User: The target is a four helix bundle protein from the Microgenomates group.

Target sequence: MVKTYKRVITFTDFEVYQRLYKLTLGIHKEILPKLPKAEQYSLKDQLSRSSKSPCALIAEAYARRTSSKEWRKYIREAIGECNESIVHVSLIRDLYSDKVDTNLCNRYIEEYNIAGKQLFRLGESWK

Starting nanobody, numbered sequentially along the chain: EVQLLESGGGLVQPGGSLRLSCAASGRLFSRATMGWFRQAPGKGREFVATIKWRSGKTYYGDSVKGRFTISRDNSKNTAYLQMNSLRAEDTAVYYCAAINLYRNSEGKWVVKIYWGQGTQVTVSS

Modelled complex:
Amino acid sequence: MVKTYKRVITFTDFEVYQRLYKLTLGIHKEILPKLPKAEQYSLKDQLSRSSKSPCALIAEAYARRTSSKEWRKYIREAIGECNESIVHVSLIRDLYSDKVDTNLCNRYIEEYNIAGKQLFRLGESWK
Amino acid sequence: EVQLLESGGGLVQPGGSLRLSCAASGRLFSRATMGWFRQAPGKGREFVATIKWRSGKTYYGDSVKGRFTISRDNSKNTAYLQMNSLRAEDTAVYYCAAINLYRNSEGKWVVKIYWGQGTQVTVSS
């Protein structure tokens, strides 16, 4: 007898989580290695942290999802980290255009804008 | 027109102090993260310090941490960099930056960076 198995739905199934996870990998693979050593403890560190944070904050929001106040709090924090990543990628674009492709930086900025809008909708939709 | 005006550079002995000032237009200053960067001869522009607009949170480059302090005075639309215990390797042109995060006409968050003209700091015996 073949049983139909329902898929377990969790925070990793959110479209915005998957988008942000890919952004984290892309930042660490395509942006950070191209920065000069002088930035190791400044822009690299700041962008590494801000790019990783949204996925962790979504997981935290999900764990606390029975409280709409806690849910919205952690989603707002995730939006904040997306905006921080926009600032850091913009600095990299403007300071290191000779080492990092400007078009690539602009694509990451656009992706963080999309993620920010998705997070806002996710935060408002969970009642 | 000029939106950032830097001052306070000069010649100082090792161990001495200087305070840099960066006056900005009110609209620019009130919403920008303010920062200082420096460029030594033959080197690229190096991060020195930033201070975030709303939180007032500060960040420093490793080479200046503990010696330099960034601050802002919103009543004067001015950011400051207090430089103490100066060393020869601090010799550089220091640039003020205003890092403005805003929503454009399409509703997207974008960043514009405004740079000052630079002010020379020379640490020499």
């Amino acid at each position: 007898m073949v049983k139909t198995y329902k898929r377990v739905i969790t925070f990793t199934d959110f479209e915005v989580y998957q988008r942000l996870y890919k952004l984290t990998l892309g930042i660490h693979k395509e942006i950070l290695p191209k920065l000069p050593k002088a930035e190791q403890y400044s822009l690299k560190d700041q962008l590494s942290r801000s790019s990783k944070s949204p996925c962790a904050l979504i997981a935290e929001a999900y764990a606390r999802r029975t409280s709409s106040k806690e849910w919205r709090k952690y989603i707002r924090e995730a939006i904040g980290e997306c905006n921080e990543s926009i600032v850091h990628v913009s600095l990299i674009r403007d300071l290191y255009s000779d080492k990092v492709d400007t078009n690539l930086c602009n694509r990451y900025i656009e992706e963080y804008n999309i993620a920010g809008k998705q997070l806002f909708r996710l935060g408002e939709s969970w009642k | 027109e000029v939106q950032l005006l830097e001052s306070g550079g000069g010649l100082v002995q090792p161990g001495g102090s200087l305070r840099l000032s960066c006056a900005a237009s009110g609209r620019l200053f009130s919403r920008a993260t303010m920062g200082w960067f420096r460029q030594a001869p033959g080197k690229g522009r190096e991060f020195v310090a930033t201070i975030k607009w709303r939180s007032g949170k500060t960040y420093y480059g490793d080479s200046v941490k503990g010696r330099f302090t960034i601050s802002r005075d919103n009543s004067k639309n001015t950011a400051y960099l207090q430089m103490n215990s100066l060393r020869a390797e601090d010799t550089a042109v220091y640039y003020c930056a205003a890092i403005n995060l805003y929503r454009n006409s399409e509703g997207k968050w974008v960043v514009k960076i405004y740079w000052g003209q630079g002010t020379q700091v020379t640490v020499s015996s």

Every structure and outcome here is a computed prediction, with no experiment to confirm it.

Would I99V, L101W, G107Q and I113R together make the nanobody's predicted binding worse or better?

Advisor: Far worse, so the starting sequence remains the working design. All four sit in CDR3, where I99 and I113 rest against target L91, L101 meets target N83 and V87, and G107 grazes target K117. The mutant has no reliable placement. Extra bulk and charge may disrupt this largely hydrophobic patch.

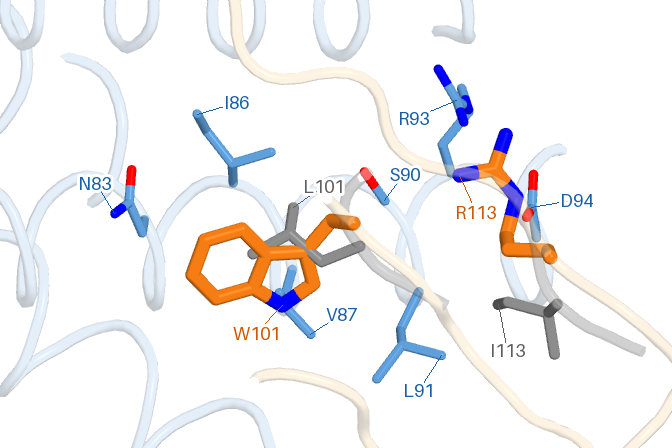
I113R and L101W near target N83, V87, L91 and D94, with old side chains gray, new ones orange and target residues blue. Only one of the repeated predictions is pictured each time, with dashes for its possible hydrogen bonds; the description keeps to bonds found in a majority of the models.

User: Claim: the R31K mutant is predicted to bind better than the working design. Agree or disagree?

Advisor: Disagree; it comes out about equal and is not kept. Both side chains are positive, and neither makes lasting contact with the target from this CDR1 position.

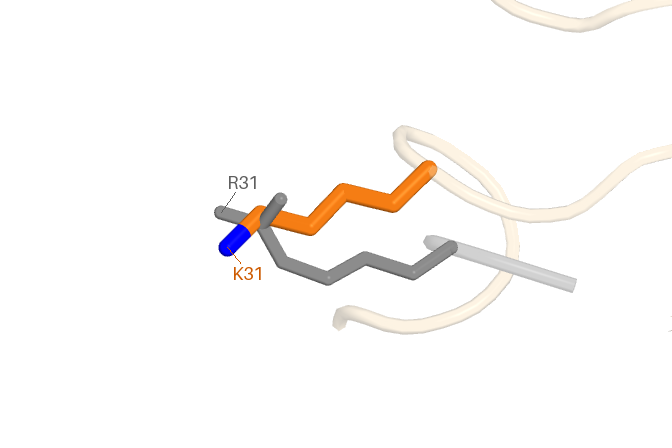
R31K, with no target residue close enough to draw.

User: Do K52R, Y59N, I99T and L101I make the modelled binder stickier?

Advisor: No, it is predicted to be less sticky, and the set is dropped. In CDR2, K52 forms a salt bridge with target E84, while Y59 skims target Q46 and R49. The other two substitutions alter CDR3's contacts with target L91, N83 and V87. The mutant's position is uncertain, and no one change can be blamed.

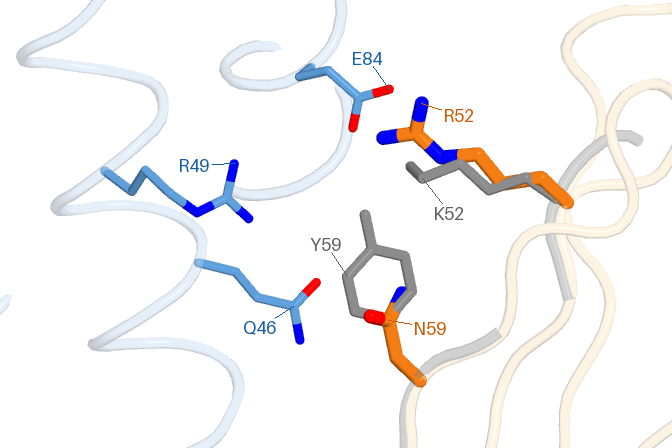
K52R and Y59N laid onto the earlier design's pose, near target Q46, R49 and E84.

User: Hypothetically, would Y59L, I99R, W109Y and I113M weaken binding or improve it?

Advisor: Predicted binding is far weaker, so the working design stands. Binder W109 originally makes a backbone hydrogen bond to target N113, and both isoleucines touch target L91. No dependable arrangement emerges afterward. A charged arginine beside that leucine is one plausible cause.

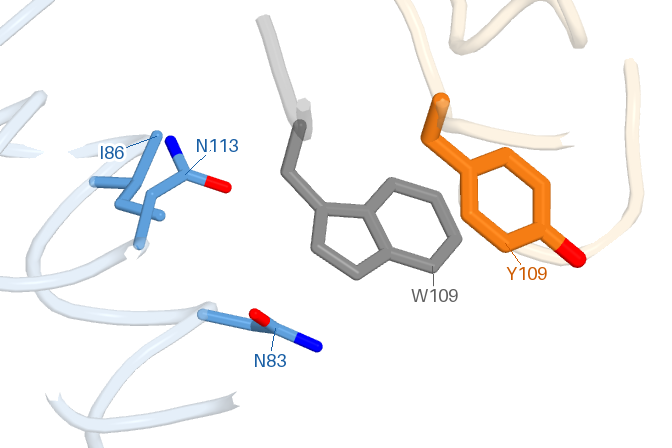
W109Y overlaid on the earlier design's pose, with target N83, I86 and N113.

User: Claim: K52H, V111S and I113V give a better predicted binder. Agree or disagree?

Advisor: Disagree; it is expected to bind worse and is set aside. Binder V111 lies against target I86, V87 and S90, a mostly nonpolar surface that serine may suit poorly. Histidine, shorter than lysine and usually neutral, probably cannot keep the bridge to target E84, and valine offers target L91 less surface. The new contacts are unresolved.

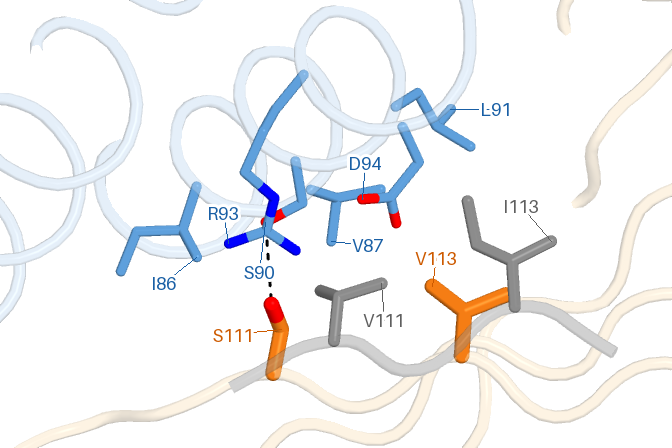
V111S and I113V beside target I86, V87, S90 and L91.

User: Is Y59R alone expected to make the binder stickier?

Advisor: No, less sticky in the prediction, so tyrosine stays. It only brushes target Q46 and R49, and the mutant cannot be placed with confidence. Arginine may bring an unwelcome positive charge close to target R49.

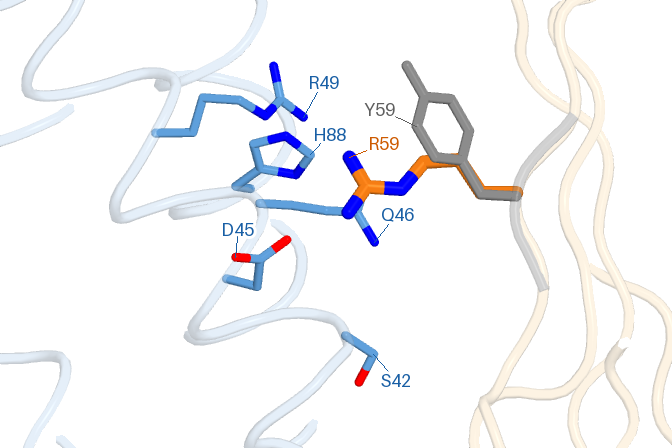
Y59R laid onto the earlier design's pose, near target D45, Q46 and R49.

User: Would I99N make computed binding worse or better?

Advisor: Worse, and it is discarded. Binder I99 presses against target L91, whereas the mutant has no clear binding position. Asparagine is similar in size but polar, which suggests that hydrophobic character matters here.

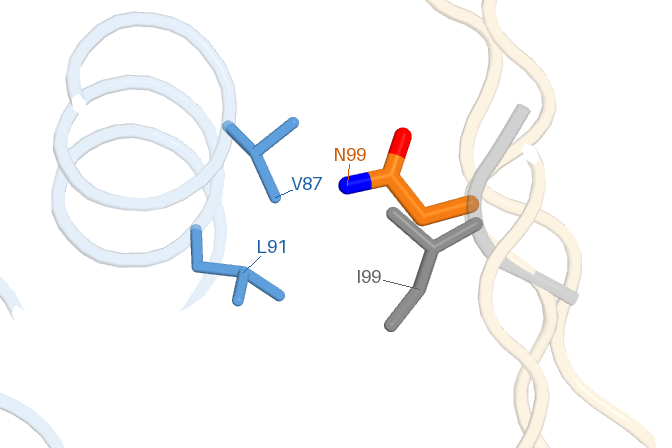
I99N overlaid on the earlier design's pose, beside target V87 and L91.

User: Claim: K52R, L101Q, W109M and I113R improve on the working design. Agree or disagree?

Advisor: Disagree; predicted binding is far worse, and none is kept. The original residues engage target E84, N83, V87, N113 and L91, so much of the interface changes at once. The new geometry is uncertain, but glutamine and arginine plausibly make poor partners for target V87 and L91.

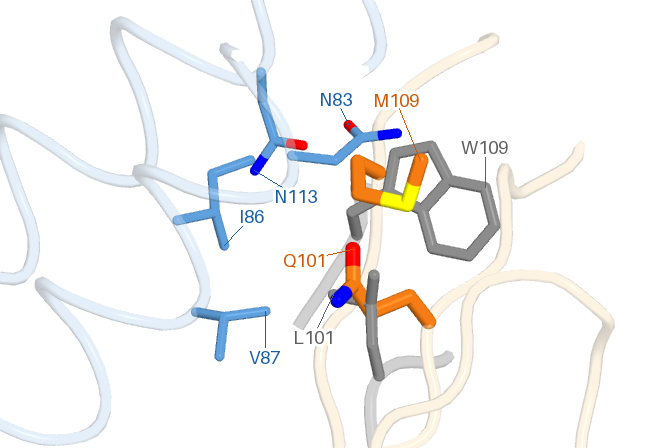
W109M and L101Q with target N83, I86, V87 and N113.

User: Do T33R, W53L and V111A make the binder stickier?

Advisor: Yes, it is predicted to be stickier, and this becomes the working design. In CDR1, T33 has no stable contact, but R33 forms a salt bridge with target E84 and leans on target V87. Binder A111 keeps only target V87 of the valine's three partners, and position 53 stays out of contact. Binder R45 also gains target L95, and binder I113 gains target S90. The new bridge is an appealing explanation, though it is not tested alone.

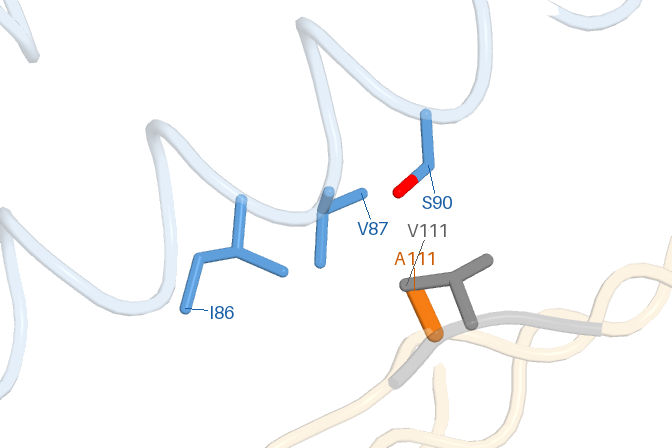
V111A beside target I86, V87 and S90.

User: Hypothetically, would K108Q make binding worse or better?

Advisor: Neither, by the prediction, so it is not adopted here. This CDR3 residue trades a salt bridge with target E110 for contact with target N113. Either the two offset each other or the bridge contributes little.

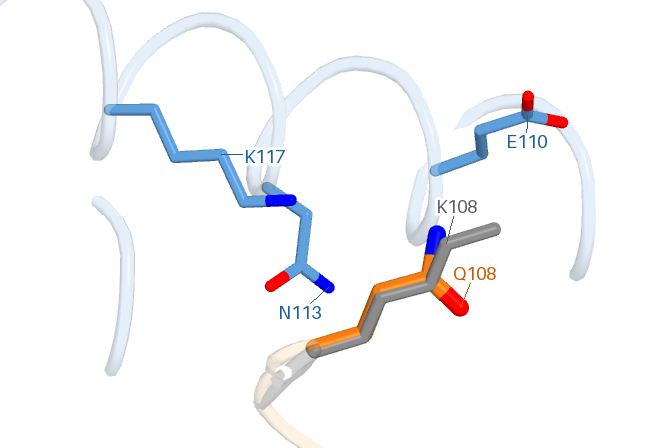
K108Q with target E110, N113 and K117.

User: Claim: the mutant with R31L, R33L and A111G is a better binder. Agree or disagree?

Advisor: Disagree; it is modelled as binding far worse and is dropped. Binder R31 only grazes target N83, but R33 pairs with target E84, and both R33 and A111 touch target V87. The mutant finds no convincing fit. Leucine cannot form the salt bridge, and glycine removes a side chain while adding flexibility, so either could contribute.

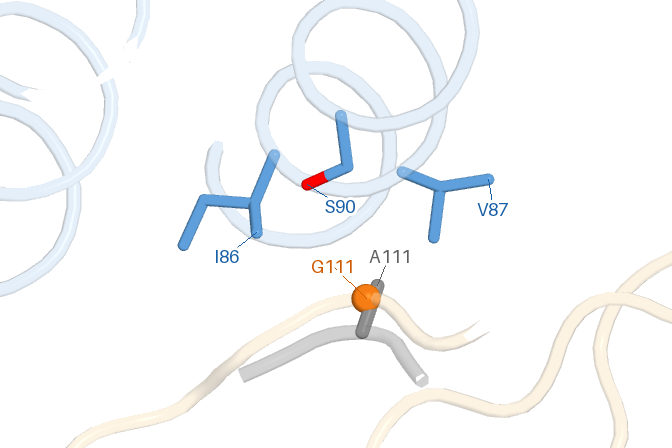
A111G near target I86, V87 and S90.

User: Do Y59T, R103L and K108Q make the binder stickier?

Advisor: Yes, stickier as predicted, and all three carry forward. Binder T59 gives up the tyrosine's faint contacts with target R49 and E84, while position 103 has no steady partner either way. Binder Q108 again swaps target E110 for N113. Binder G107 gains a backbone hydrogen bond to target K117, and binder R45 loses one to target Y96. Since K108Q alone is neutral, the gain probably involves at least one of the other two.

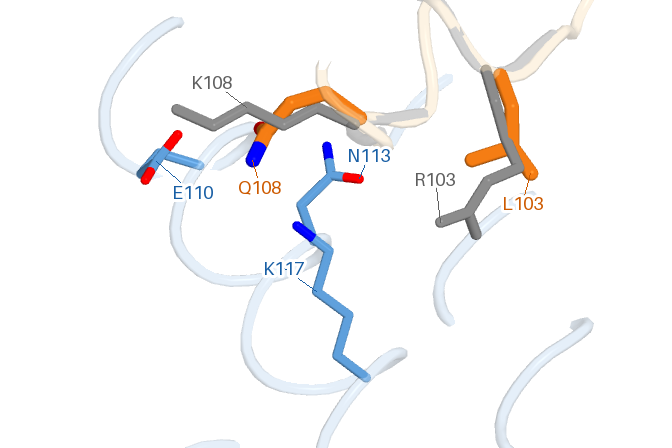
K108Q and R103L with target E110, N113 and K117.

User: Would R31K, R54I, N100D and E106Q make predicted binding worse or better?

Advisor: Better, and all four join the working design. They span the three CDRs, but none consistently touches the target before or after, so contacts do not explain the gain.

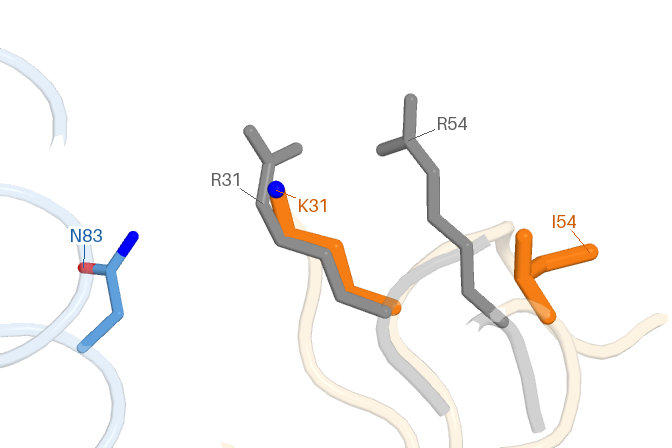
R31K and R54I with target N83.

User: Claim: L101T binds better than the working design. Agree or disagree?

Advisor: Disagree; computed binding is far worse, so leucine stays. Binder L101 nestles against target N83 and V87, and with threonine the complex becomes uncertain. This lone substitution suggests that a short, polar side chain cannot replace leucine's reach and nonpolar surface.

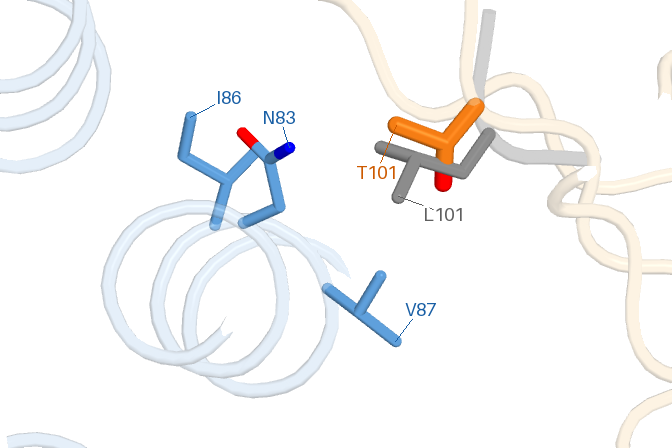
L101T beside target N83, I86 and V87.

User: Do I99L, L101I and Q108S make the binder stickier?

Advisor: No, it is expected to be far less sticky, and they are left out. Beforehand, binder I99 meets target L91, L101 meets target N83 and V87, and Q108 meets target N113. Afterward no placement is trustworthy. Swapping leucine and isoleucine preserves hydrophobicity, so branching may matter, although Q108S could share the blame.

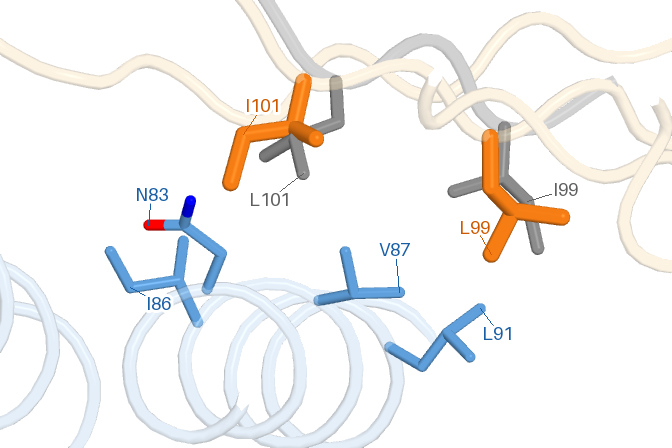
L101I and I99L near target N83, I86, V87 and L91.

User: Hypothetically, would K52Q, I99L and I113T weaken binding or improve it?

Advisor: They greatly weaken predicted binding, and the working design is unchanged. Glutamine lacks the charge that pairs binder K52 with target E84. Binder I113 spans target S90, L91 and D94, and I99 shares that leucine, so their replacements may cover it poorly. The mutant's own contacts cannot be read reliably.

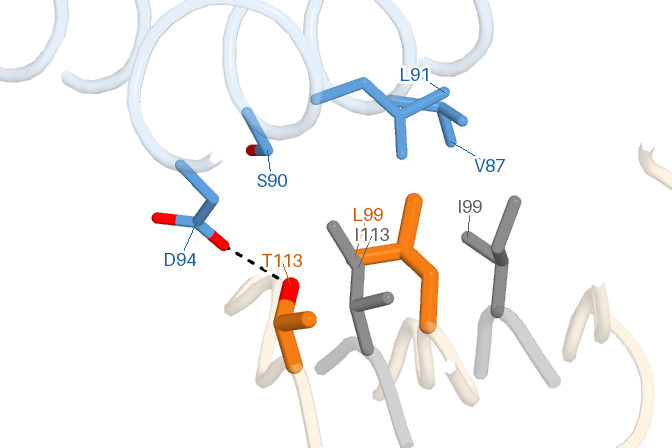
I99L and I113T with target V87, S90, L91 and D94.

User: Claim: S30D gives a better binder. Agree or disagree?

Advisor: Disagree; predicted binding is about equal, and serine stays. Neither residue holds a target contact at this CDR1 position, so the added charge appears to matter little.

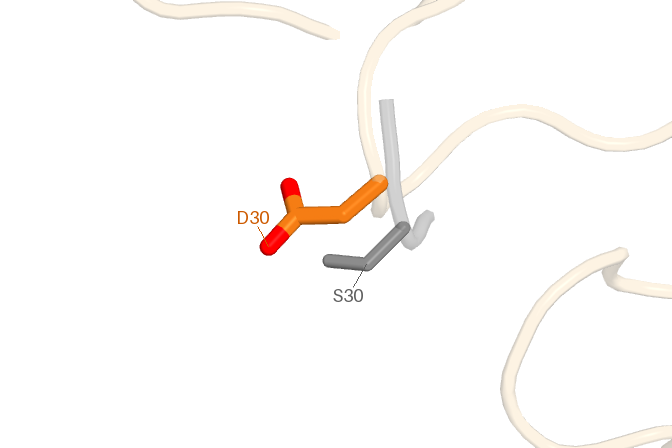
S30D, with no target residue near enough to show.

User: Does F29H make the binder stickier?

Advisor: Yes, it is computed to be stickier, and it is kept. A smaller, more polar ring replaces phenylalanine in CDR1. Neither ring steadily engages the target, so the contacts leave the improvement unexplained.

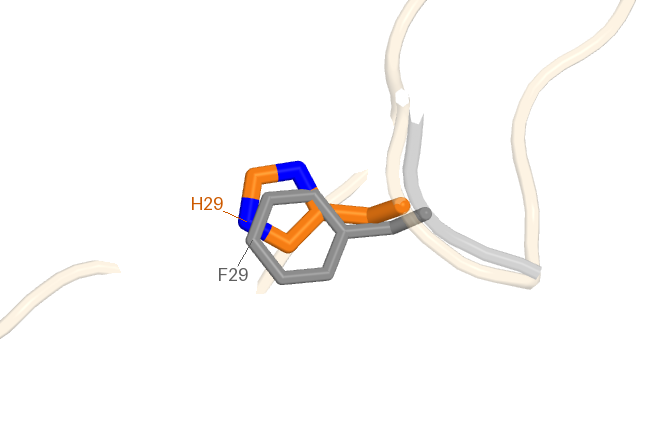
F29H, with no target residue within drawing range.

User: Which design is best overall?

Advisor: The one carrying F29H, R31K, T33R, W53L, R54I, Y59T, N100D, R103L, E106Q, K108Q and V111A. It is predicted to bind far better than the start, with a confidently modelled interface.

Final sequence: EVQLLESGGGLVQPGGSLRLSCAASGRLHSKARMGWFRQAPGKGREFVATIKLISGKTTYGDSVKGRFTISRDNSKNTAYLQMNSLRAEDTAVYYCAAIDLYLNSQGQWVAKIYWGQGTQVTVSS

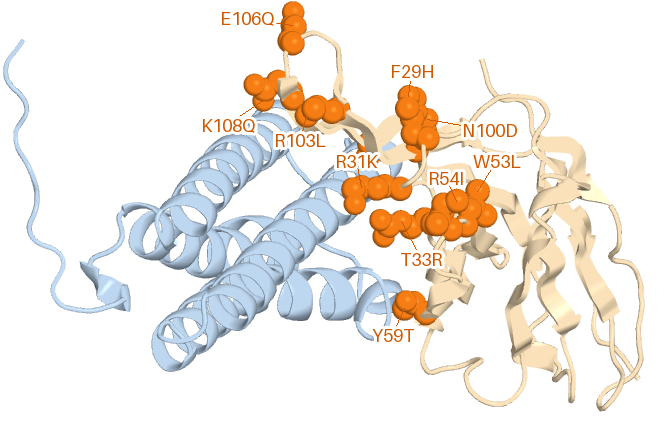
The whole final complex, with the target pale blue, the binder pale orange and side chains that differ from the start as orange spheres.

User: What does this target want from a binder?

Advisor: The predictions favor nonpolar CDR3 side chains on the target helix bearing N83, V87 and L91: isoleucine at 99 and 113 and leucine at 101, with alanine sufficient at 111. Single substitutions support this most directly at 99 and 101. They also favor positive partners for target E84, supplied by binder R33 and K52.

Around this core, framework F37, R45 and W115 cover target L95, binder F47 meets target S42 and Q46, and binder D62 meets target Y41. Backbone hydrogen bonds link binder R45, G107 and W109 to target Y96, K117 and N113, respectively.

The predictions argue against asparagine at binder position 99, threonine at 101 and arginine at 59. Less directly, the combined mutants warn against replacing R33, K52 or I113, and against assuming that leucine and isoleucine are interchangeable in the core.